# Reading an antibody's interface with a phage connector protein

The starting design is an antibody Fv, modelled with its third heavy-chain loop, CDR-H3, lying against helices and an adjoining loop of a phage head-tail connector protein from the Bacillus subtilis group.

Target: MQSLVNVKTLIPIKKDDVSKDDILILLIKRAEETVLGYCNLDELKPGMLSIVEDIAIIYYRNRRVQNLKGQTKGSLSETYRDDLPPTIYKRLNRFRRLKMA

Starting design: VH: EVQLVESGGGLVQPGGSLKLSCAASGFTFGDYYMNWVRQAPGKGLEWVARIDTKAYNYDTYYADSVKDRFTISRDDSKNTAYLQMNNLKTEDTAVYYCARTTPFELGGFRYWGQGTLVTVSS VL: QTVVTQEPSLTVSPGGTVTLTCGSSTGAITAADIINWVQQKPGQAPRGLIGSTSHKFSGTPARFSGSLLGGKAALTLSGVQPEDEAEYYCLLSGYYYQVFGGGTKLTVL

Predicted complex (target, then binder):
Amino acid sequence: MQSLVNVKTLIPIKKDDVSKDDILILLIKRAEETVLGYCNLDELKPGMLSIVEDIAIIYYRNRRVQNLKGQTKGSLSETYRDDLPPTIYKRLNRFRRLKMA
Amino acid sequence: EVQLVESGGGLVQPGGSLKLSCAASGFTFGDYYMNWVRQAPGKGLEWVARIDTKAYNYDTYYADSVKDRFTISRDDSKNTAYLQMNNLKTEDTAVYYCARTTPFELGGFRYWGQGTLVTVSS
Amino acid sequence: QTVVTQEPSLTVSPGGTVTLTCGSSTGAITAADIINWVQQKPGQAPRGLIGSTSHKFSGTPARFSGSLLGGKAALTLSGVQPEDEAEYYCLLSGYYYQVFGGGTKLTVL
């Protein structure tokens, strides 16, 4: 829930504007799951909080682009990709645990 | 191993005061929110208070039932959270647990202490 | 004044399947709500089982699963064991508050 306040500040969205809270909560949850999966962790580390928030903002901005392109056929498959910037993966790598087999 | 150990419970008369401690080990204490949750005999769990980390200005939050009577605090140098309870009432009789939480949605209330009993009785 | 409602008690045979539910007085529970599940065995401290509706913590047995069901959060136990006899609390988490349900006492007969 702290991430919701921080994400709204960074986008920005006013604190008392709750119209996007539901979608932002879902995107924050997705961001947390992405970090756990990429880092092969069962628990998020406190140092990951800003990375989770940045990922959630990326997801939010990408969903707005996808919504605008949702009426276009053809190349829409390229706009549904959830690739994150290389700098995000660089920041995550220090937390990553290797998976065996 | 994450460990939380509560202490300071005991028998106190209505209107009295008591200070509980929660000693933490096995994790970087200063990085986690700390909570108190209580359970009256034969009853369910009731959240009491939370204190945030230094990064969030040690902000505090209270259940309405204890607001203005209870004060949560922490000493990061001693890996300890505290609950100062004033003007105690018989309805404050409970086992008091500490639990750590995080700002993450997936974190939940995973780790709890064993609890300390507070009895408020004449 | 949010109230979180759970079945007061449920009974299941060993090896059976049971679903515990968790409802909110403020409306249907959705994927945007933060629901946690906590287990308390008789005479023991609570422990967390599930975070944010469906995320199982390391150490939560595979027979436990969390989900949404008909506007409520649900905890399903498949292949119930005698040691699962416990009280189960759902917890609705907000930014400023935590609200526990009344708890479900699960009896394994």

All structures and binding outcomes here are computed, not measured. H: and L: mark the antibody's heavy and light chains, and residues without a prefix belong to the target. Numbering runs sequentially along each chain.

In CDR-H3, H:Phe104 rests among target residues that include Leu44, Met48 and Leu49, while H:Arg100 and H:Arg110 face the acidic stretch at Asp42 and Glu43. The light chain reaches the target's N-terminus, Asp22 and Asp42. Each candidate is compared with the parent sequence, the best design up to that point.

## 1. L:Tyr95

L:Tyr95 lies against target Met1 and Val5 and hydrogen-bonds to Gln2. What is your call on L:tyrosine 95 to phenylalanine: keep, cut, or indifferent?

Indifferent; predicted binding is flat, so the parent sequence stays. Phenylalanine touches Met1 and Gln2 without the hydrogen bond, which suggests that the hydroxyl contributes little.

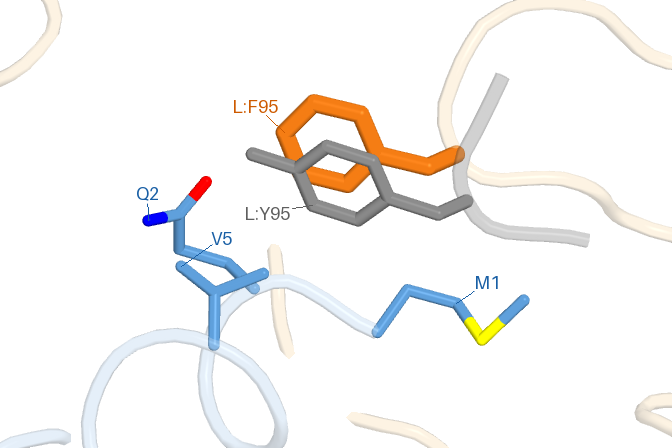
L:tyrosine 95 to phenylalanine, with the old side chain gray, the new one orange, and target Met1, Gln2 and Val5 blue. Dashes in these pictures mark polar contacts in a single prediction; a bond that most other predictions lack is treated as absent in the text.

## 2. H:Asp31 and H:Met34

H:Asp31 touches target Pro46, while H:Met34 has no steady target contact. A basic question: what do H:aspartate 31 to glutamate and H:methionine 34 to isoleucine do to affinity?

They raise predicted affinity, and both enter the parent sequence. H:Glu31 still touches Pro46 and H:Ile34 stays off the target, so the contacts do not explain the gain.

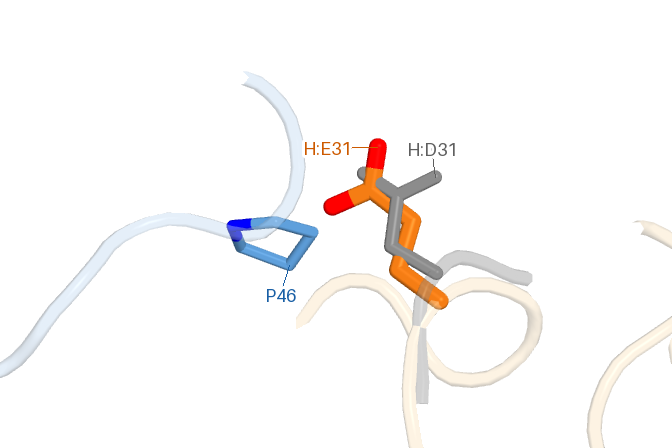
H:aspartate 31 to glutamate beside target Pro46.

## 3. H:Phe104 and L:Tyr95

H:Phe104 sits in a pocket formed by target Glu32, Leu44, Lys45, Pro46, Met48 and Leu49, and L:Tyr95 meets Met1, Gln2 and Val5. Would H:phenylalanine 104 to arginine with L:tyrosine 95 to glutamine help or hurt?

They hurt predicted binding badly and are dropped. No reliable bound arrangement emerges. Burying a charge among nonpolar side chains is a plausible cause, though the light-chain mutation may contribute.

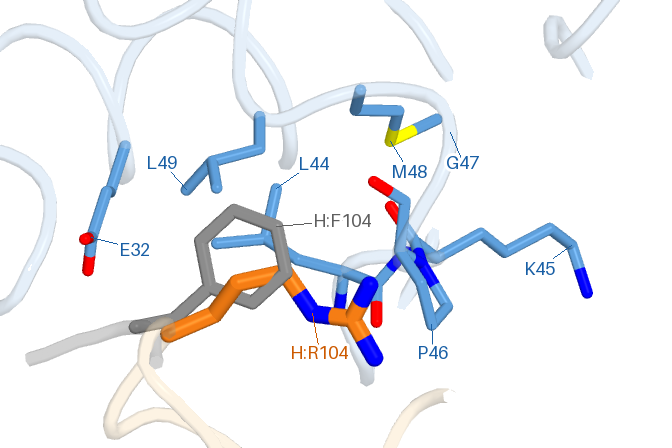
H:phenylalanine 104 to arginine, laid onto the parent's pose among target Glu32, Leu44, Met48 and Leu49.

## 4. H:Phe104 and L:Ile34

H:Phe104 occupies that same pocket, while L:Ile34 only grazes target Met1 and Ile25. Can you say what H:phenylalanine 104 to leucine and L:isoleucine 34 to valine do to the interaction?

They greatly loosen the predicted interaction, and neither is kept. The antibody's placement becomes uncertain. Leucine may be too small to replace the ring, but its effect cannot be separated from valine's.

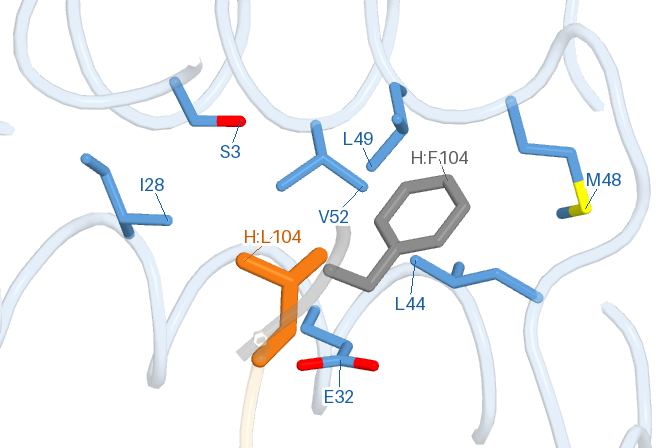
H:phenylalanine 104 to leucine near target Leu44, Met48, Leu49 and Val52.

## 5. H:Gly107 and L:Tyr96

Neither residue touches the target steadily. Briefly: H:glycine 107 to asparagine plus L:tyrosine 96 to serine, and binding?

Predicted binding improves, and both are carried forward. H:Asn107 lies against Glu43 and Leu44 and hydrogen-bonds to the Leu44 backbone. The backbones of L:Ala31 and L:Asp33 gain hydrogen bonds to Lys29, while H:Glu105 leaves Ile25 and Ile28, and H:Leu106 leaves Lys29. The added hydrogen bonds may outweigh the lost packing, with either mutation possibly responsible.

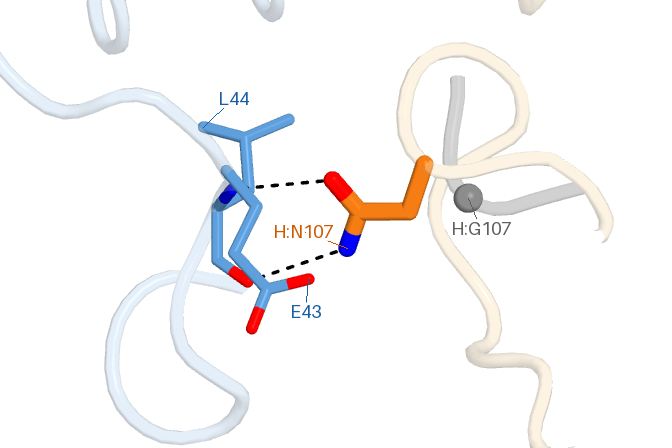
H:glycine 107 to asparagine beside target Glu43 and Leu44.

## 6. H:Arg100

H:Arg100, at the base of CDR-H3, forms a salt bridge with target Glu43. Your call on H:arginine 100 to tyrosine: keep, cut, or indifferent?

Cut; predicted binding worsens sharply, and the complex cannot be modelled with confidence. Tyrosine cannot supply the positive charge that pairs with Glu43, and its ring may also disturb the loop.

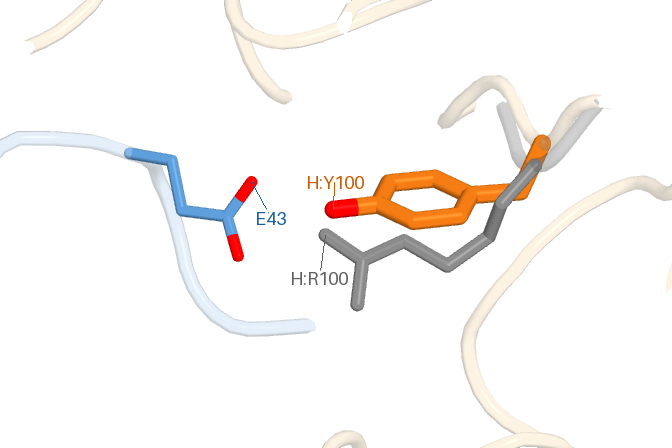
H:arginine 100 to tyrosine, laid onto the parent's pose beside target Glu43.

## 7. H:Asn107 and L:Thr53

H:Asn107 touches target Glu43 and bonds to the Leu44 backbone, while L:Thr53 brushes Lys29. What do H:asparagine 107 to aspartate and L:threonine 53 to isoleucine do to affinity?

They reduce predicted affinity severely and are discarded. There is no trustworthy pose to inspect. Aspartate would bring negative charge near Asp42 and Glu43 and remove a hydrogen-bond donor, although isoleucine could share the blame.

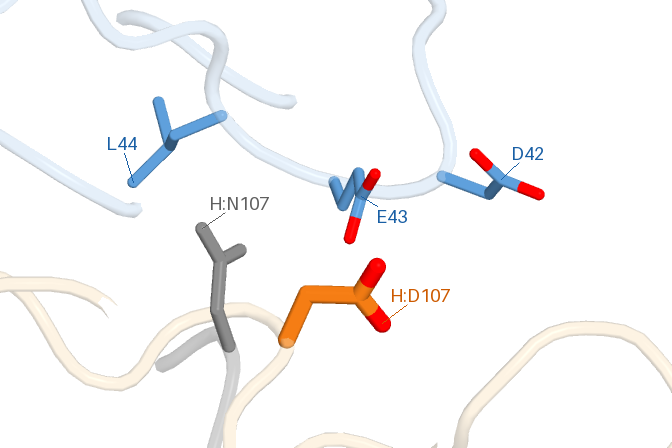
H:asparagine 107 to aspartate, laid onto the parent's pose near target Asp42, Glu43 and Leu44.

## 8. H:Asn107 and H:Arg110

H:Asn107 bonds to the target's Leu44 backbone, and H:Arg110 pairs with Asp42. Would H:asparagine 107 to methionine with H:arginine 110 to lysine help or hurt?

They hurt in the prediction, so the parent sequence stands. Methionine keeps the packing against Glu43 and Leu44 but loses the hydrogen bond. Lysine pairs with Glu43, to which H:Tyr111 now bonds, and L:Ser58 loses its hydrogen bond to Asp42. The cost may lie in the polar contacts surrendered at Leu44 and Asp42.

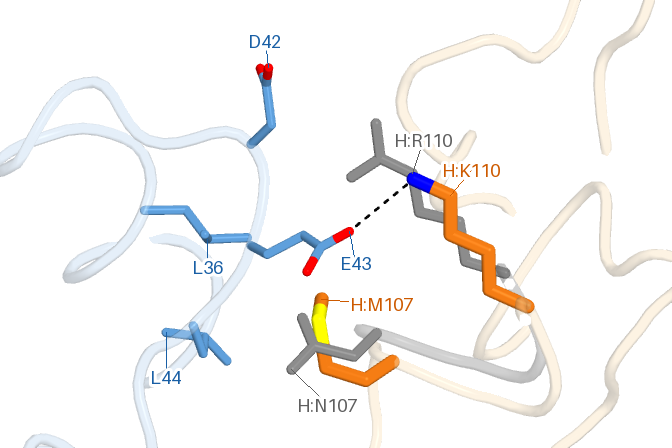
H:asparagine 107 to methionine and H:arginine 110 to lysine, with target Leu36, Asp42, Glu43 and Leu44.

## 9. H:Pro103 and H:Glu105

H:Pro103 rests on target Leu49, and the H:Glu105 backbone bonds to Glu32. What would you say H:proline 103 to leucine and H:glutamate 105 to arginine do to the interaction?

They loosen the modelled interaction drastically, and both are left behind. Without a dependable structure, the reason is a guess: losing proline may relax the loop around H:Phe104, or arginine may sit poorly near Lys29.

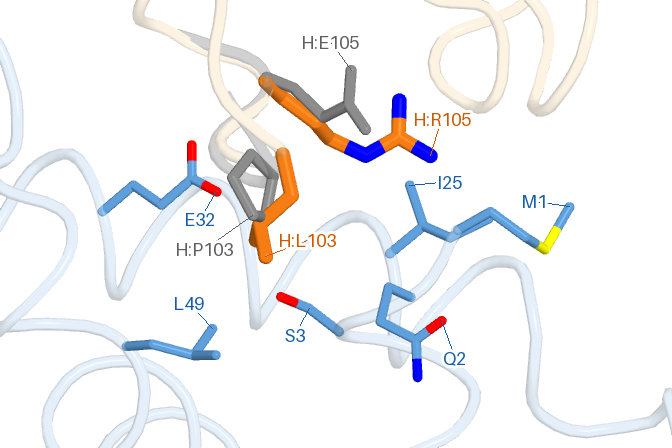
H:proline 103 to leucine and H:glutamate 105 to arginine, with target Met1, Ile25, Glu32 and Leu49.

## 10. H:Asn107 and L:Tyr95

H:Asn107 meets target Glu43 and Leu44, while L:Tyr95 touches Met1 and bonds to Gln2. In brief, how does binding respond to H:asparagine 107 to aspartate plus L:tyrosine 95 to tryptophan?

Predicted binding is greatly impaired, and neither is retained. The model finds no convincing placement. A second large loss with H:Asp107 strengthens the suspicion of charge repulsion, but tryptophan's bulk could also matter.

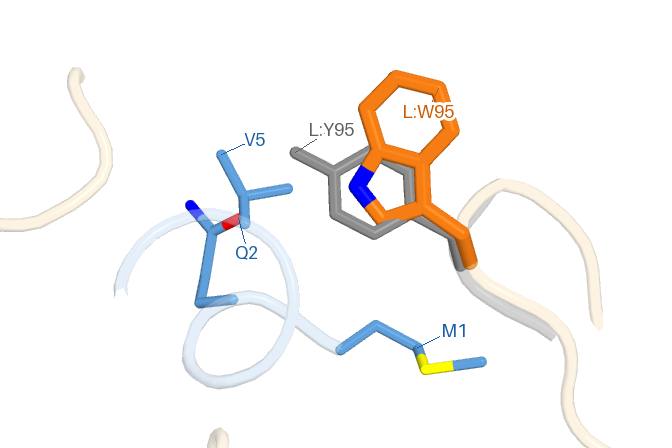
L:tyrosine 95 to tryptophan, laid onto the parent's pose beside target Met1, Gln2 and Val5.

## 11. H:Glu105

H:Glu105 holds target Glu32 through its own backbone, with no steady side-chain contact. What is your call on H:glutamate 105 to leucine: keep, cut, or indifferent?

Keep; predicted binding improves, and leucine joins the parent sequence. It preserves the backbone bond and nestles against Met1, Ile28, Lys29 and Glu32. It probably helps by covering nonpolar surface and removing a negative charge near Glu32.

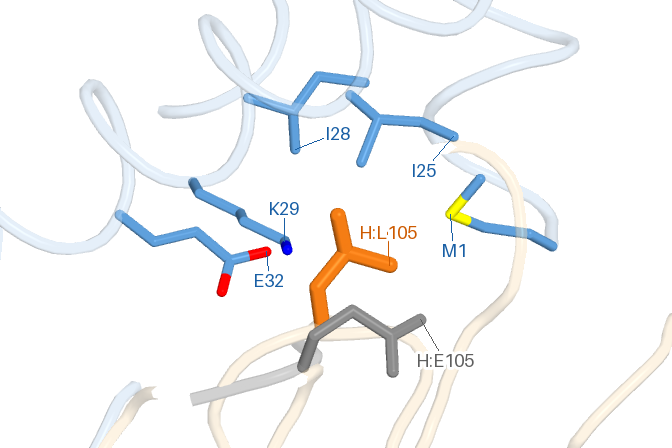
H:glutamate 105 to leucine among target Met1, Ile25, Ile28, Lys29 and Glu32.

## 12. H:Leu106

H:Leu106 lies along target Lys29, Glu32 and Glu33, with its backbone bonded to Glu32. Excuse the simple question, but what does H:leucine 106 to valine do to affinity?

It leaves predicted affinity about the same, so leucine stays. Valine keeps the backbone bond and touches Glu32, Leu36 and Leu44, while L:Ile34 loses Met1 and L:Ser52 loses its bond to Lys29. The gains and losses appear to balance.

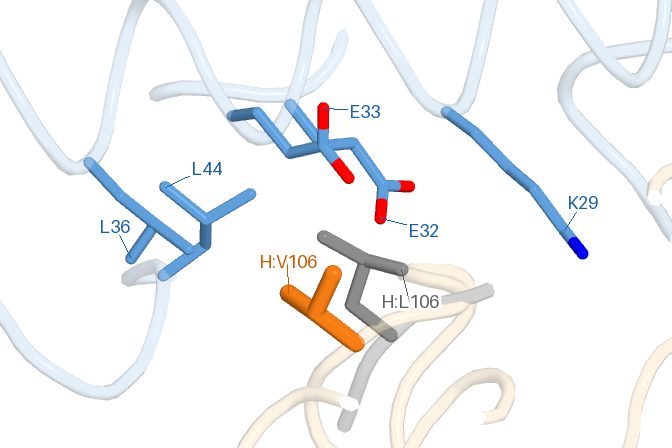
H:leucine 106 to valine with target Lys29, Glu32, Glu33, Leu36 and Leu44.

## 13. L:Ser96

L:Ser96, in CDR-L3, makes no lasting contact with the target. Would L:serine 96 to proline help or hurt?

It helps predicted binding and is carried forward. Proline also stays clear of the target; elsewhere, H:Asn107 gains packing against Leu44 and L:Ile34 loses Met1. These shifts hardly explain the result, though proline may stiffen the loop in a useful shape.

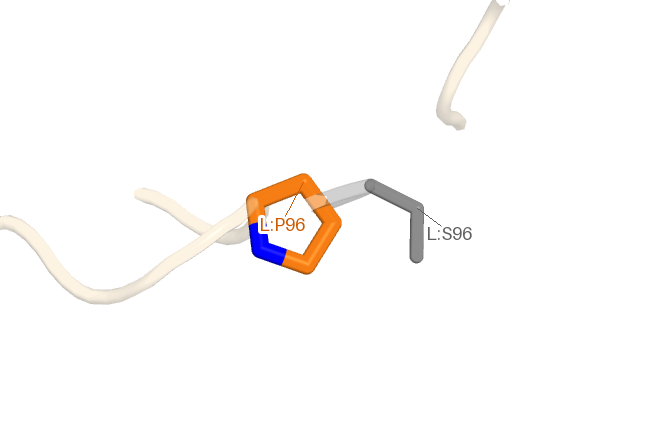
L:serine 96 to proline, with no target residue close enough to draw.

## 14. H:Asp52 and H:Tyr56

In CDR-H2, H:Asp52 hydrogen-bonds to target Gln2 and H:Tyr56 leans on it. Can you say what H:aspartate 52 to asparagine and H:tyrosine 56 to asparagine do to the interaction?

Nothing notable; the predicted interaction holds, and the parent sequence is unchanged. H:Asn52 has no steady contact and H:Asn56 only skims Gln2, so these contacts seem dispensable.

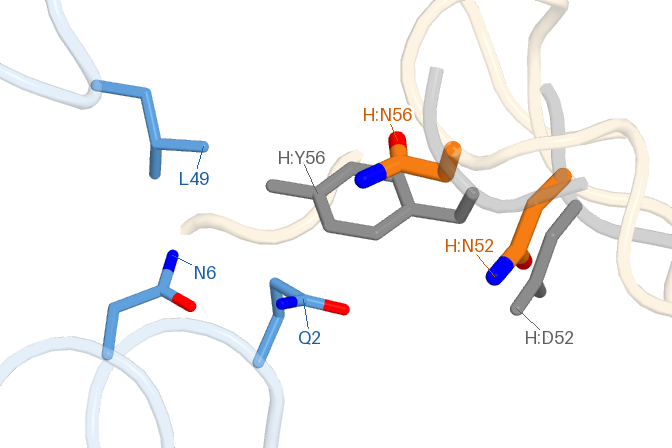
H:aspartate 52 to asparagine and H:tyrosine 56 to asparagine, with target Gln2, Asn6 and Leu49.

## 15. L:Tyr95

L:Tyr95 now touches only target Met1. Briefly: L:tyrosine 95 to threonine and binding?

No real effect is predicted, and tyrosine remains. Threonine hydrogen-bonds to the Met1 backbone, perhaps making up for the ring's packing.

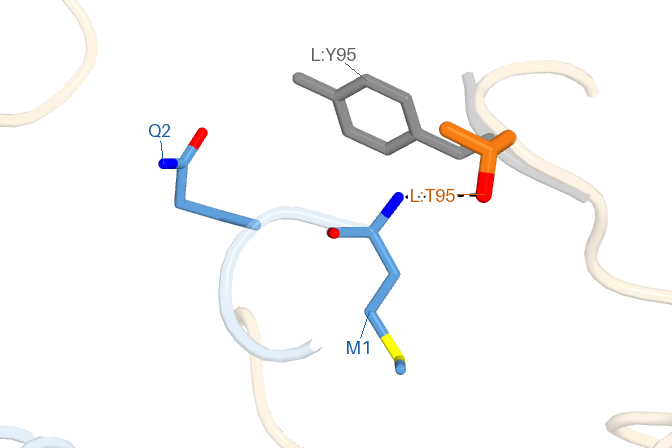
L:tyrosine 95 to threonine beside target Met1 and Gln2.

## 16. L:Thr53 and L:Tyr95

L:Thr53 just reaches target Lys29, and L:Tyr95 rests on Met1. Your call on L:threonine 53 to glycine with L:tyrosine 95 to phenylalanine: keep, cut, or indifferent?

Indifferent; computed binding is flat, and neither is adopted. Glycine has no steady contact, while phenylalanine still covers Met1. Neither the threonine side chain nor the tyrosine hydroxyl appears to add much.

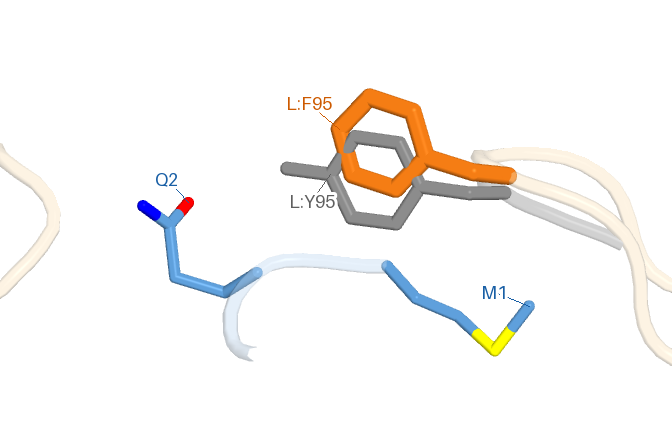
L:tyrosine 95 to phenylalanine beside target Met1 and Gln2.

## 17. H:Phe104

H:Phe104 fills its pocket between target Glu32 and Leu49, now reaching Val52 too. What does H:phenylalanine 104 to tryptophan do to affinity?

It reduces predicted affinity steeply, so phenylalanine stays. Tryptophan keeps Leu44, Lys45 and Leu49 but loses Glu32, Pro46, Met48 and Val52. H:Leu105 and H:Leu106 lose their packing against Glu32, H:Leu105 trades Lys29 for Ile25, and H:Pro103 picks up Gln2. The larger ring probably fits poorly and displaces the loop.

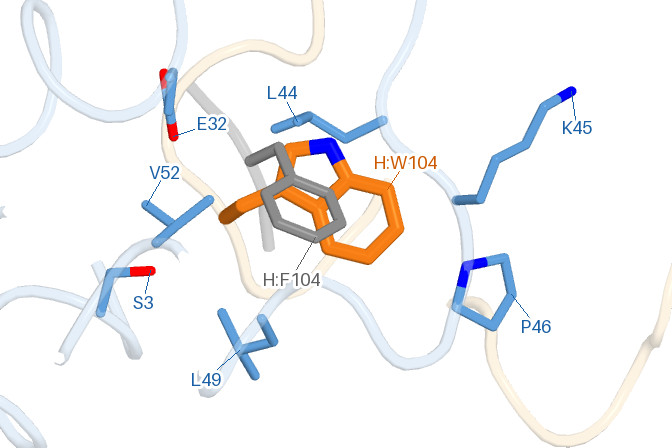
H:phenylalanine 104 to tryptophan among target Glu32, Leu44, Lys45, Leu49 and Val52.

## 18. H:Phe104 and L:Ile34

H:Phe104 sits in the same pocket, and L:Ile34 lightly touches target Ile25 and Lys29. Would H:phenylalanine 104 to tyrosine with L:isoleucine 34 to glutamate help or hurt?

Neither, really, by prediction, and the parent sequence stands. Tyrosine gives up Pro46 and Val52 but hydrogen-bonds to the backbones of Lys45, Met48 and Leu49. L:Glu34 makes no steady contact, L:Ala32 gains Ile25, and H:Asn107 loses Glu43. The backbone partners may offset the cost of burying a hydroxyl.

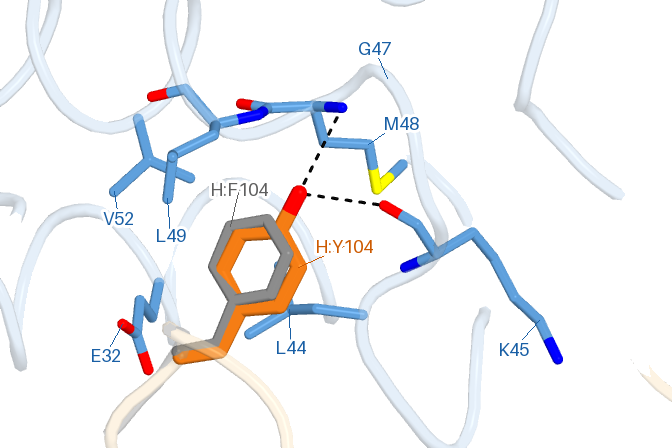
H:phenylalanine 104 to tyrosine among target Leu44, Lys45, Met48 and Leu49.

## What this target wants

The best design is candidate 13, predicted to bind far better than the start. It differs from the start by H:Glu31, H:Ile34, H:Leu105, H:Asn107 and L:Pro96, and its interface is modelled with confidence.

Final design: VH: EVQLVESGGGLVQPGGSLKLSCAASGFTFGEYYINWVRQAPGKGLEWVARIDTKAYNYDTYYADSVKDRFTISRDDSKNTAYLQMNNLKTEDTAVYYCARTTPFLLNGFRYWGQGTLVTVSS VL: QTVVTQEPSLTVSPGGTVTLTCGSSTGAITAADIINWVQQKPGQAPRGLIGSTSHKFSGTPARFSGSLLGGKAALTLSGVQPEDEAEYYCLLSGYPYQVFGGGTKLTVL

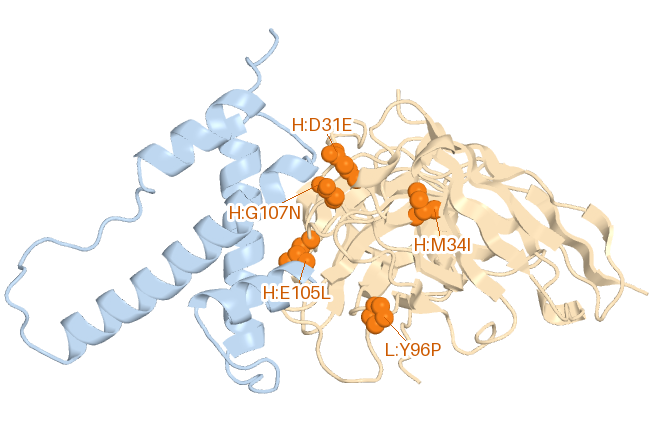
The whole final complex, with the target pale blue, the antibody pale orange, and side chains that differ from the start as orange spheres.

The predictions favor an interface carried by CDR-H3. At H:104, they favor phenylalanine in the pocket around target Leu44, Met48 and Leu49, with tyrosine tolerated in the pairing tried. Leucine suits H:105, and leucine or valine suits H:106, with both backbones bonded to Glu32. Near acidic Asp42 and Glu43, they favor arginine at H:100 and, on evidence from paired mutations, arginine at H:110 and a neutral hydrogen-bonding asparagine at H:107.

The edges appear more forgiving. L:95 accepts tyrosine, phenylalanine or threonine, and the CDR-H2 contacts with Gln2 can go. Proline is favored over serine at L:96 even without touching the target.

The predictions argue most clearly against tryptophan at H:104 and tyrosine at H:100. With less certainty, because each comes with another mutation, they also argue against arginine or leucine at H:104, aspartate at H:107, and leucine at H:103 combined with arginine at H:105.